The binder, a nanobody, covers a stretch of helical surface and an adjoining loop on a TetR family transcriptional regulator from Pseudonocardiaceae.

Target sequence: MQIKREFADGLGLTPTEAARRAQIIDATIEVIAEFGYARTSFARIIARAGLSSTRMISYHFTDKTELITATLLALIDDHDRFVTERSPMDHDRAAMLRSVLTAEIDYLASEPKAASALTEIAGNARDSDGSPLFEVVVYDLRVGRLARQLTQGQREGVFGAFDAEIMARAIRATVEDIAQRLSGDPGLDLRHHAAEITALFARATSPG

Starting binder: EVQLVESGGGLVQAGGSLRLSCVASGITYSMPYMAWYRQPPGNERDWVATIKGDKTEYADSVKGRFTVSRDNAKNTLYLQMNSLEPEDTATYYCWDRLNYIWGQGTLVTVSS

Structure prediction before any mutation:
């Protein structure tokens, strides 16, 4: 994954700071994807980035928490751009849902390291007291956004009667199962799975 | 949690111009898929404009008069409104299509 200039500009960074931070973040994503969250260290990141000293990381990031926060925000921005590029321009709520489901599965194939790193951070990042570090953001990314989309479509009469949060959780669980199976079987037929999952949830959400 | 705050509304004479702003607060960096809606007094919310990446689309009633734009460095969405008419009087809302959240609204009144 490459960190977009627009993301760095939104943080108010100089071009030089943005470029070095992006280099470090890209290496961090690769290290997390390869070794997992718990085994990610500045030493591994420096080696992956081809940098000469961990001081080059600590100049830009006070500690692992700051680096992981910046990494998560970059991952979310990249994911959001990916989905946006594949979203319809119109107001068709059912088409929007289908495009989001298809885009989520396509993301797994297109950005496997990013998808893995996001999963690792979401599941394993903790603050100093052992609490999940990004609980609110992770909930919103996995469930909240989709639940609000479903609720809005129900108000519009495009979707039928169901518990929007439970439906969102069912959809998310299905996508995550595909991600887990893909990691163990790179030959998994994602096109077929995208088609079946999209059809399933199109039927499940239809007015009835 | 991301919040959207609109500003720049007010009273303006017909034929005048106004620029609305929508600032994202909380954890946000870009606004790749945003829209403007408006709610005239006593009516439903109407779509005004959409920006998706670099592409824009406008309702027929505002095409040529309104321009949506984005400044990623400021996390701000803009709506430049020119040649305002009394029928443009409404509360204007920004809408984040990706996060599915609304702003609180800013009132625009166009007097004859």
């Amino acid at each position: 994954m490459q960190i977009k200039r627009e993301f760095a500009d939104g943080l108010g960074l100089t071009p030089t700071e943005a470029a070095r931070r992006a280099q470090i973040i890209d290496a961090t994503i690769e290290v997390i994807a390869e070794f997992g969250y718990a085994r990610t260290s500045f030493a591994r990141i420096i080696a992956r980035a081809g940098l000469s000293s961990t001081r080059m990381i600590s100049y830009h990031f006070t500690d692992k928490t700051e680096l992981i926060t910046a990494t998560l925000l970059a991952l979310i921005d990249d994911h959001d751009r990916f989905v946006t590029e594949r979203s319809p321009m119109d107001h068709d709520r059912a088409a929007m849902l289908r495009s989001v489901l298809t885009a989520e599965i396509d993301y797994l194939a297109s950005e496997p390291k990013a998808a893995s790193a996001l999963t690792e951070i979401a599941g394993n990042a903790r603050d100093s007291d052992g609490s999940p570090l990004f609980e609110v953001v992770v909930y919103d990314l996995r469930v909240g956004r989709l639940a609000r989309q479903l609720t809005q479509g129900q108000r519009e009469g495009v979707f039928g009667a169901f518990d929007a949060e439970i439906m969102a959780r069912a959809i998310r669980a299905t996508v995550e199962d595909i991600a887990q199976r893909l990691s163990g079987d790179p030959g998994l037929d994602l096109r077929h799975h995208a088609a079946e999952i999209t059809a399933l949830f199109a039927r499940a959400t239809s007015p009835g | 949690e991301v919040q959207l705050v609109e500003s720049g509304g007010g009273l303006v004479q017909a034929g005048g111009s106004l620029r609305l702003s929508c600032v994202a607060s909380g954890i946000t960096y870009s606004m790749p898929y945003m829209a403007w809606y408006r709610q005239p007094p006593g009516n439903e919310r109407d779509w005004v404009a959409t920006i998706k990446g670099d592409k824009t689309e406008y309702a027929d009633s505002v095409k040529g008069r309104f321009t949506v734009s984005r400044d990623n460095a400021k996390n701000t969405l803009y709506l430049q409104m020119n040649s305002l008419e009394p029928e443009d009087t409404a509360t204007y809302y920004c809408w984040d299509r990706l996060n599915y959240i609304w702003g609180q609204g800013t009132l625009v009144t166009v007097s004859s």

Numbering runs sequentially along each chain, not by an antibody scheme. All structures and binding changes here are computed, and none has been measured. Mutations are in the binder, and each variant is built on and compared with the running best.

Q: Tyr33 in CDR1 rests on target Thr84 and Ser87 and hydrogen-bonds to the Pro88 backbone. Briefly: Tyr33Lys and predicted binding?

A: Impairs it greatly. No reliable pose emerges, perhaps because the ring is lost or the added charge is unwelcome.

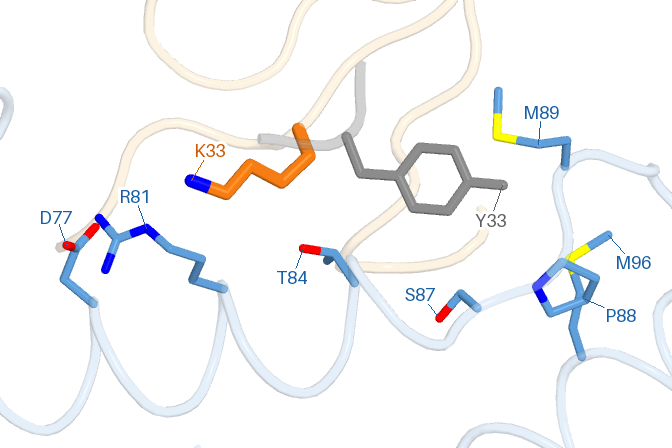
Tyr33Lys near target Thr84, Ser87 and Pro88, with the old side chain gray, the new one orange and target residues blue. Throughout, dashed lines are the polar contacts of just the one model drawn; some don't hold up in repeat predictions, and the text doesn't count them.

Q: Lys52 in CDR2 lies against target Thr84 and Met89 and hydrogen-bonds to the Ser87 backbone. Weaker or stronger in the model: the binder with Lys52Arg?

A: Much weaker, with no dependable pose. Arginine keeps the charge, so its broader tip may be what fits poorly.

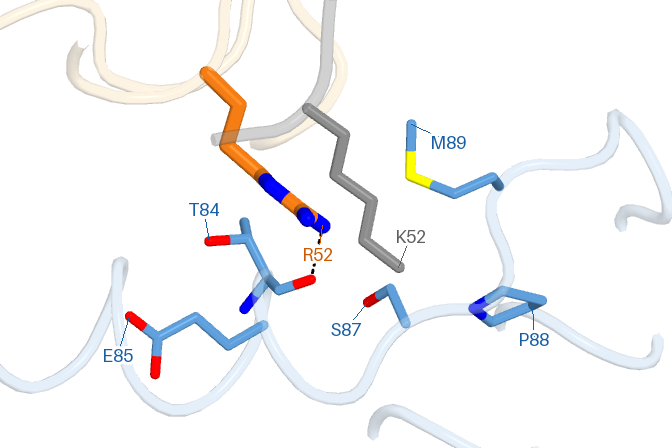
Lys52Arg near target Thr84, Ser87 and Met89.

Q: Pro32 in CDR1 sits against target Thr84. Is the Pro32Asn variant predicted to be a weaker or stronger partner?

A: Much stronger, it appears, and it becomes the running best. Asn32 makes no lasting contact, but binder Thr50 and Lys52 gain hydrogen bonds to the backbones of target Met89 and Glu85. Binder Ser30 releases target Asp77, and Tyr33 keeps only target Thr84. Removing the rigid proline may let the binder settle differently.

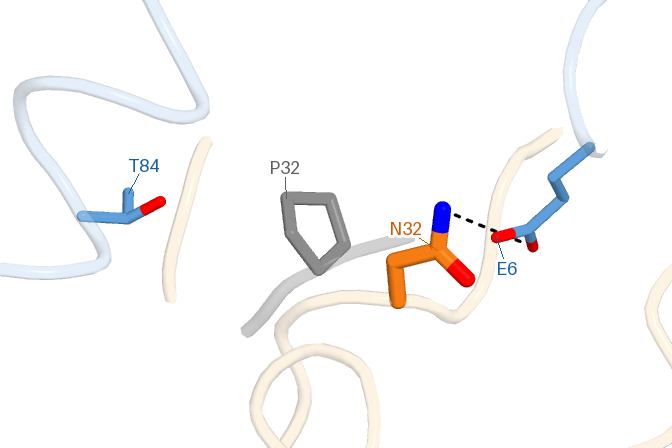
Pro32Asn near target Thr84.

Q: Tyr33 now touches only target Thr84. Could you help me understand how Tyr33Lys affects predicted recognition in this setting?

A: Recognition suffers badly, and again no pose is trustworthy. Binder Arg97 now hydrogen-bonds to target Ser87 and Pro88, so a second positive charge nearby may be repelled.

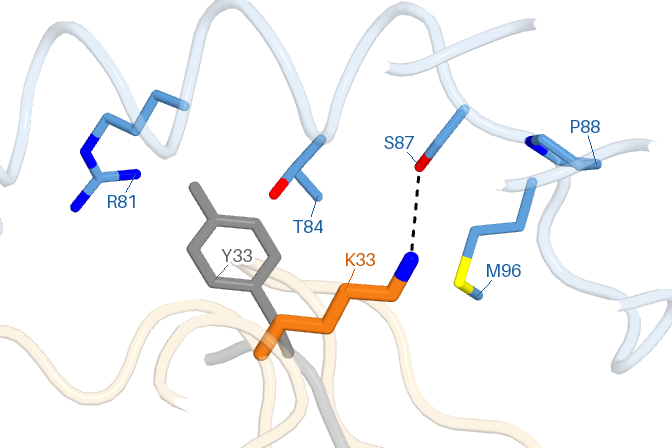
Tyr33Lys near target Thr84, Ser87 and Pro88.

Q: Tyr33 rests on target Thr84, while Arg97 in CDR3 bonds to Ser87 and the Pro88 backbone. Briefly: Tyr33Leu plus Arg97Lys, and predicted binding?

A: Impairs it. The pose shifts, Leu33 only grazes the target, and Lys97 bonds to the backbone of target Pro88, Met89 and Asp90. Binder Trp95 loses target Met96 and Gln152, which may outweigh those gains. Either mutation could be responsible.

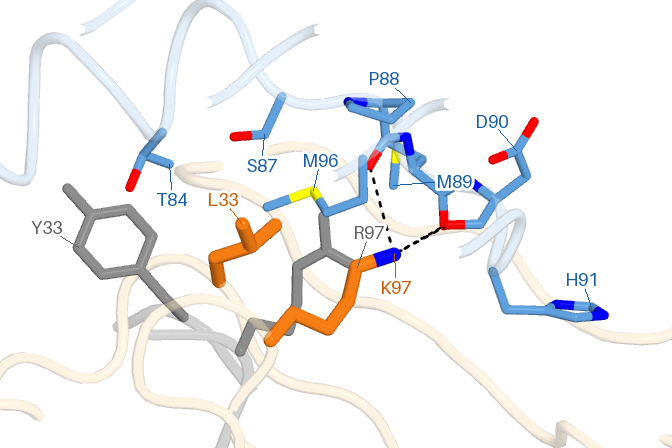
Tyr33Leu and Arg97Lys near target Thr84, Ser87, Pro88 and Asp90.

Q: Tyr33 meets target Thr84, and Leu98 in CDR3 meets Asp80 and Arg145. Weaker or stronger in the model: the binder with Tyr33Arg and Leu98Phe?

A: Far weaker, with no credible pose. Another charge near binder Arg97 or a bulky ring at 98 could explain it.

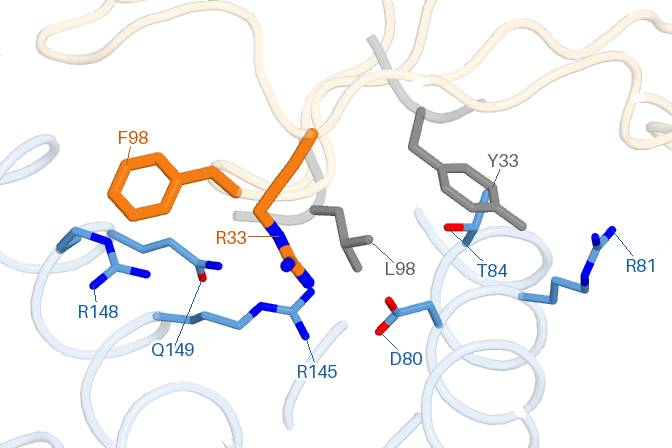
Tyr33Arg and Leu98Phe near target Asp80, Thr84 and Arg145.

Q: In CDR3, Tyr100 lies against target Arg145, Arg148 and Gln149, hydrogen-bonding to Gln149 and, through its backbone, Gln152. Ile101 brushes Arg148 and Gln152. Is the variant with Tyr100Leu and Ile101Arg a weaker or stronger predicted partner?

A: Much weaker, it appears, and its placement is uncertain. Leucine lacks the ring and hydroxyl, while Arg101 would bring positive charge toward target Arg148. Both may hurt.

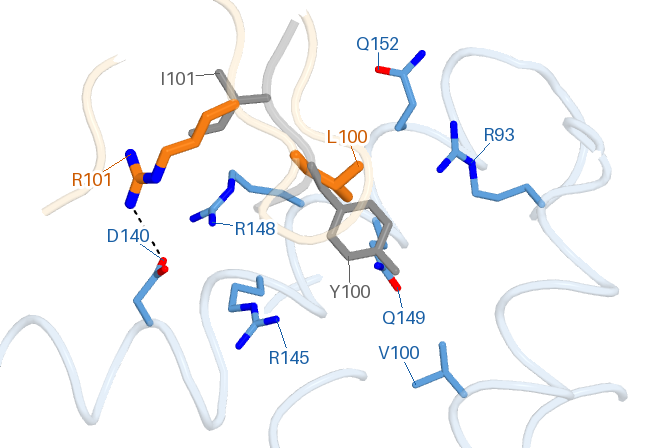
Tyr100Leu and Ile101Arg near target Arg145, Arg148, Gln149 and Gln152.

Q: Tyr33 still touches target Thr84, and Arg97 holds Ser87 and the Pro88 backbone. I wonder what Tyr33Lys with Arg97Gly does to predicted recognition?

A: Recognition improves, and both mutations enter the running best. Gly97 makes no steady contact, while Lys33 takes over the hydrogen bonds to target Ser87 and Pro88. Since Tyr33Lys alone fares badly in the same background, this site seems to accommodate just one positive side chain. Arg97Gly alone is untested.

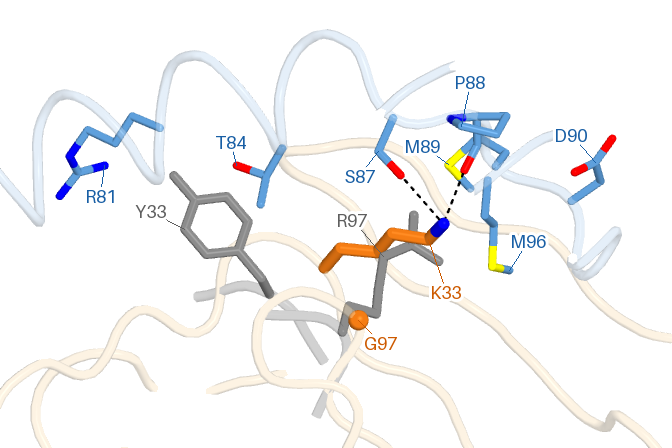
Tyr33Lys and Arg97Gly near target Thr84, Ser87 and Pro88.

Q: Lys52 lies on target Thr84 and Met89 and bonds to the Glu85 and Ser87 backbones, while Leu98 touches Asp80. Briefly: Lys52Val plus Leu98His, and predicted binding?

A: Impairs it severely. The binder moves, Val52 scarcely reaches target Glu85, and His98 meets Thr84 and Gln149. Valine cannot replace lysine's hydrogen bonds, a plausible cause, though histidine may contribute.

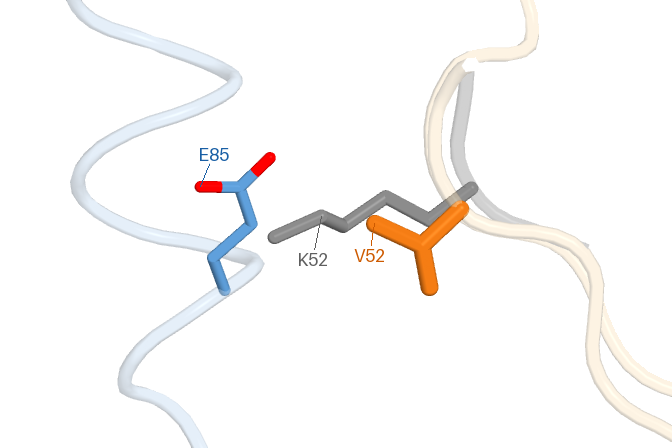
Lys52Val near target Glu85, with the models superimposed.

Q: Leu98 rests against target Asp80. Weaker or stronger in the model: the binder with Leu98Tyr?

A: Much weaker. Tyr98 reaches target Ile76, Asp80 and Arg145, but binder Trp95, Asn99 and Tyr100 lose contacts with target Arg93, Arg145 and Arg148, respectively. The large ring probably gains its contacts by displacing its neighbours.

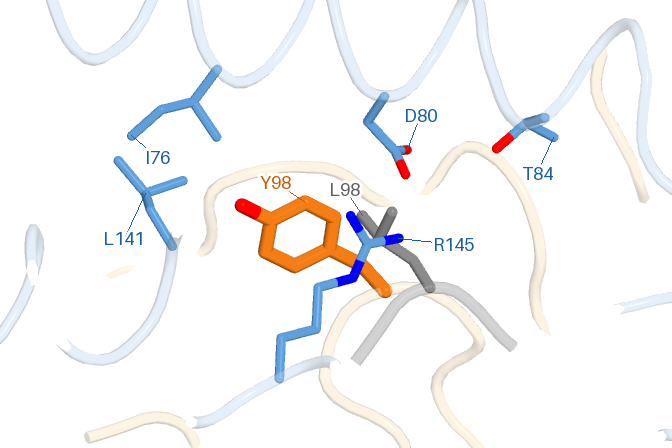
Leu98Tyr near target Ile76, Asp80 and Arg145.

Q: Thr50 in CDR2 touches target Met89, and Tyr100 engages Arg148, Gln149 and Gln152. Is the variant with Thr50Val and Tyr100Arg a weaker or stronger predicted partner?

A: Far weaker, it appears. In a shifted pose, Val50 has no stable contact, Arg100 reaches target Ser87, Arg93 and Met96, and binder Lys33 loses its hydrogen bonds. Arginine may be ill suited to a place beside target Arg148, but neither mutation is isolated.

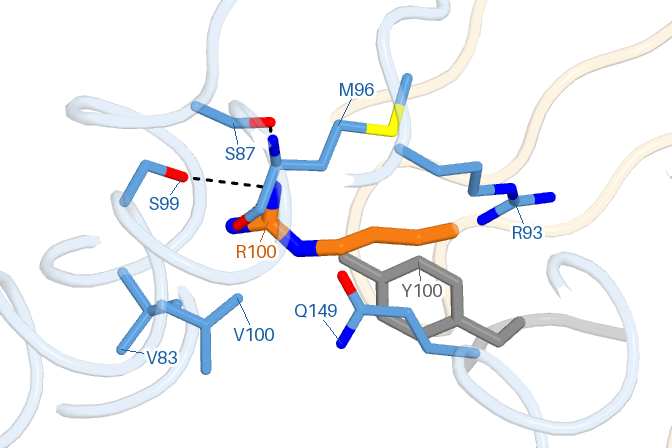
Tyr100Arg near target Ser87, Arg93, Met96 and Gln149.

Q: Lys52 contacts target Thr84 and Met89 and bonds to the Glu85 and Ser87 backbones. Could you explain the effect of Lys52His on predicted recognition?

A: Recognition suffers greatly. His52 merely leans on target Glu85, the pose changes, and binder Lys33 releases target Ser87 and Pro88. Taken with arginine and valine, this suggests that reaching those backbone carbonyls requires lysine's slender length and compact charged tip.

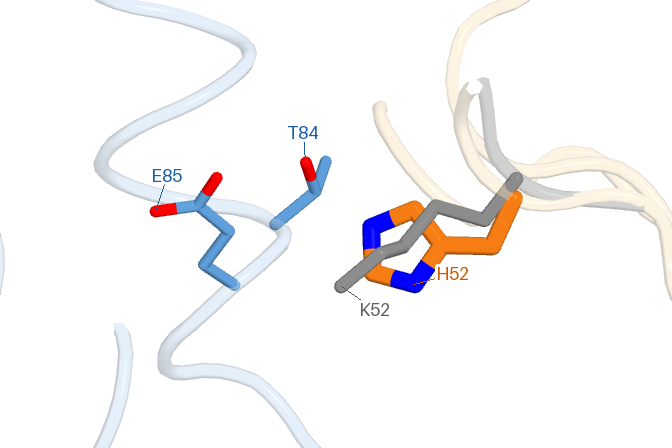
Lys52His near target Thr84 and Glu85, with the models superimposed.

Q: Thr28 in CDR1 has no steady target contact, and Leu98 touches Asp80. Briefly: Thr28Ile plus Leu98Ile, and predicted binding?

A: Improves it, and both mutations join the running best. Ile98 lies against target Asp80 and Thr84, and binder Tyr29 gains target Ile76. Ile28 stays out of contact. Isoleucine's branching may fit position 98 better without adding bulk, though an indirect effect of Ile28 remains possible.

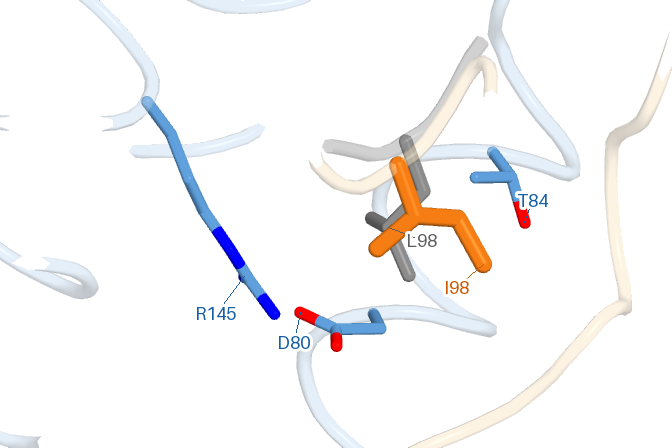
Leu98Ile near target Asp80, Thr84 and Arg145.

Q: Asn32 now hydrogen-bonds to target Thr84, and Ile98 rests on Asp80 and Thr84. Weaker or stronger in the model: the binder with Asn32Phe and Ile98Lys?

A: Much weaker, with no convincing pose. Phenylalanine cannot keep the side-chain hydrogen bond, and lysine, although it might pair with target Asp80, would sit near Arg145. Either could be the obstacle.

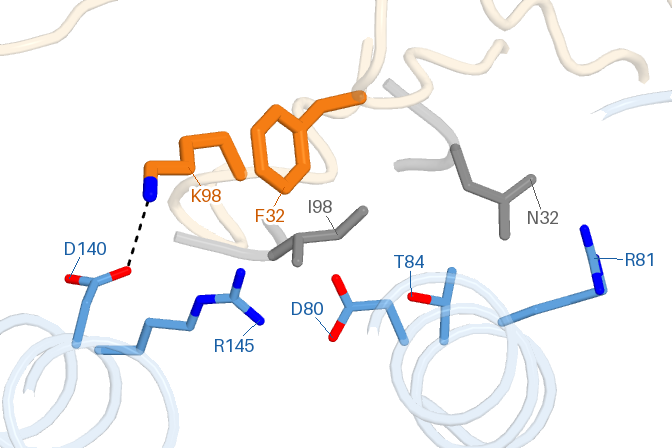
Asn32Phe and Ile98Lys near target Asp80, Thr84 and Arg145.

Q: Tyr29 in CDR1 covers target Leu73 and Ile76. Trp95 in CDR3 lies on Arg93 and Met96 and hydrogen-bonds to Gln152. Is the variant with Tyr29Leu and Trp95Gln a weaker or stronger predicted partner?

A: Far weaker, it appears, and no reliable pose forms. Two broad rings give way to smaller side chains, probably costing nonpolar contact at one or both sites.

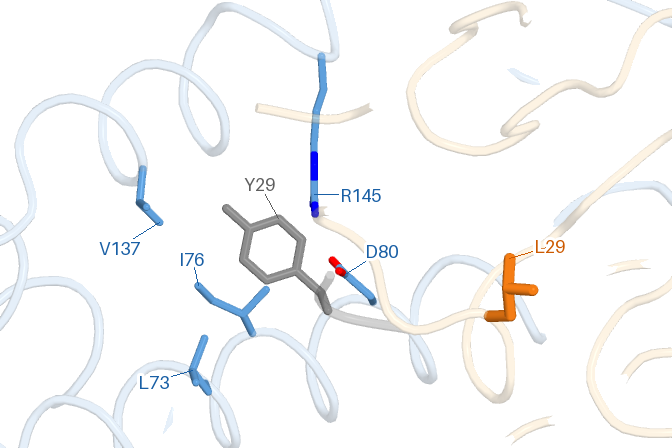
Tyr29Leu near target Leu73 and Ile76, with the models superimposed.

The best design overall carries Thr28Ile, Pro32Asn, Tyr33Lys, Arg97Gly and Leu98Ile. It is predicted to bind far better than the starting binder, with a confidently modelled interface.

Final binder: EVQLVESGGGLVQAGGSLRLSCVASGIIYSMNKMAWYRQPPGNERDWVATIKGDKTEYADSVKGRFTVSRDNAKNTLYLQMNSLEPEDTATYYCWDGINYIWGQGTLVTVSS

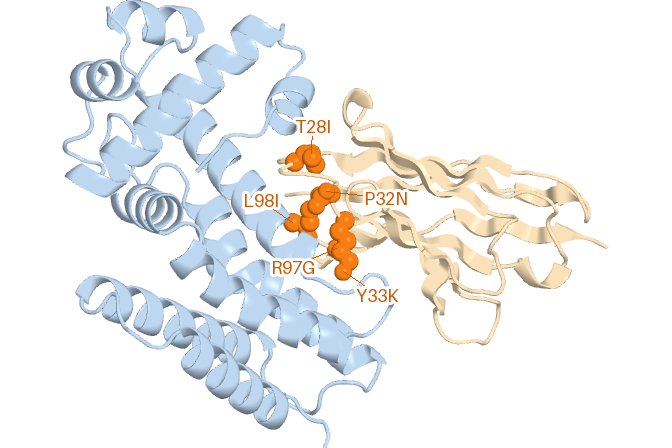
The final complex, with the target pale blue, the binder pale orange and the side chains that differ from the start as orange spheres.

Along the target's Thr84 to His91 stretch, the predictions favor hydrogen-bond donors: asparagine at binder position 32, lysine at 52, and lysine at 33 provided glycine replaces Arg97. Binder Thr50 holds target Met89, while framework Tyr37 and Trp47 cover His91.

On the helices, they favor a modest aliphatic side chain at binder position 98, against target Asp80 and Thr84. They also favor keeping binder Tyr29 on target Leu73 and Ile76, Trp95 on Arg93 and Met96, and Tyr100 on Arg148 and Gln149, although these rings were changed only alongside other mutations.

The models argue against proline at binder position 32, replacements for Lys52, rings at 98 and positive charges at both 33 and 97. More tentatively, they discourage new positive charge facing target Arg145 and Arg148.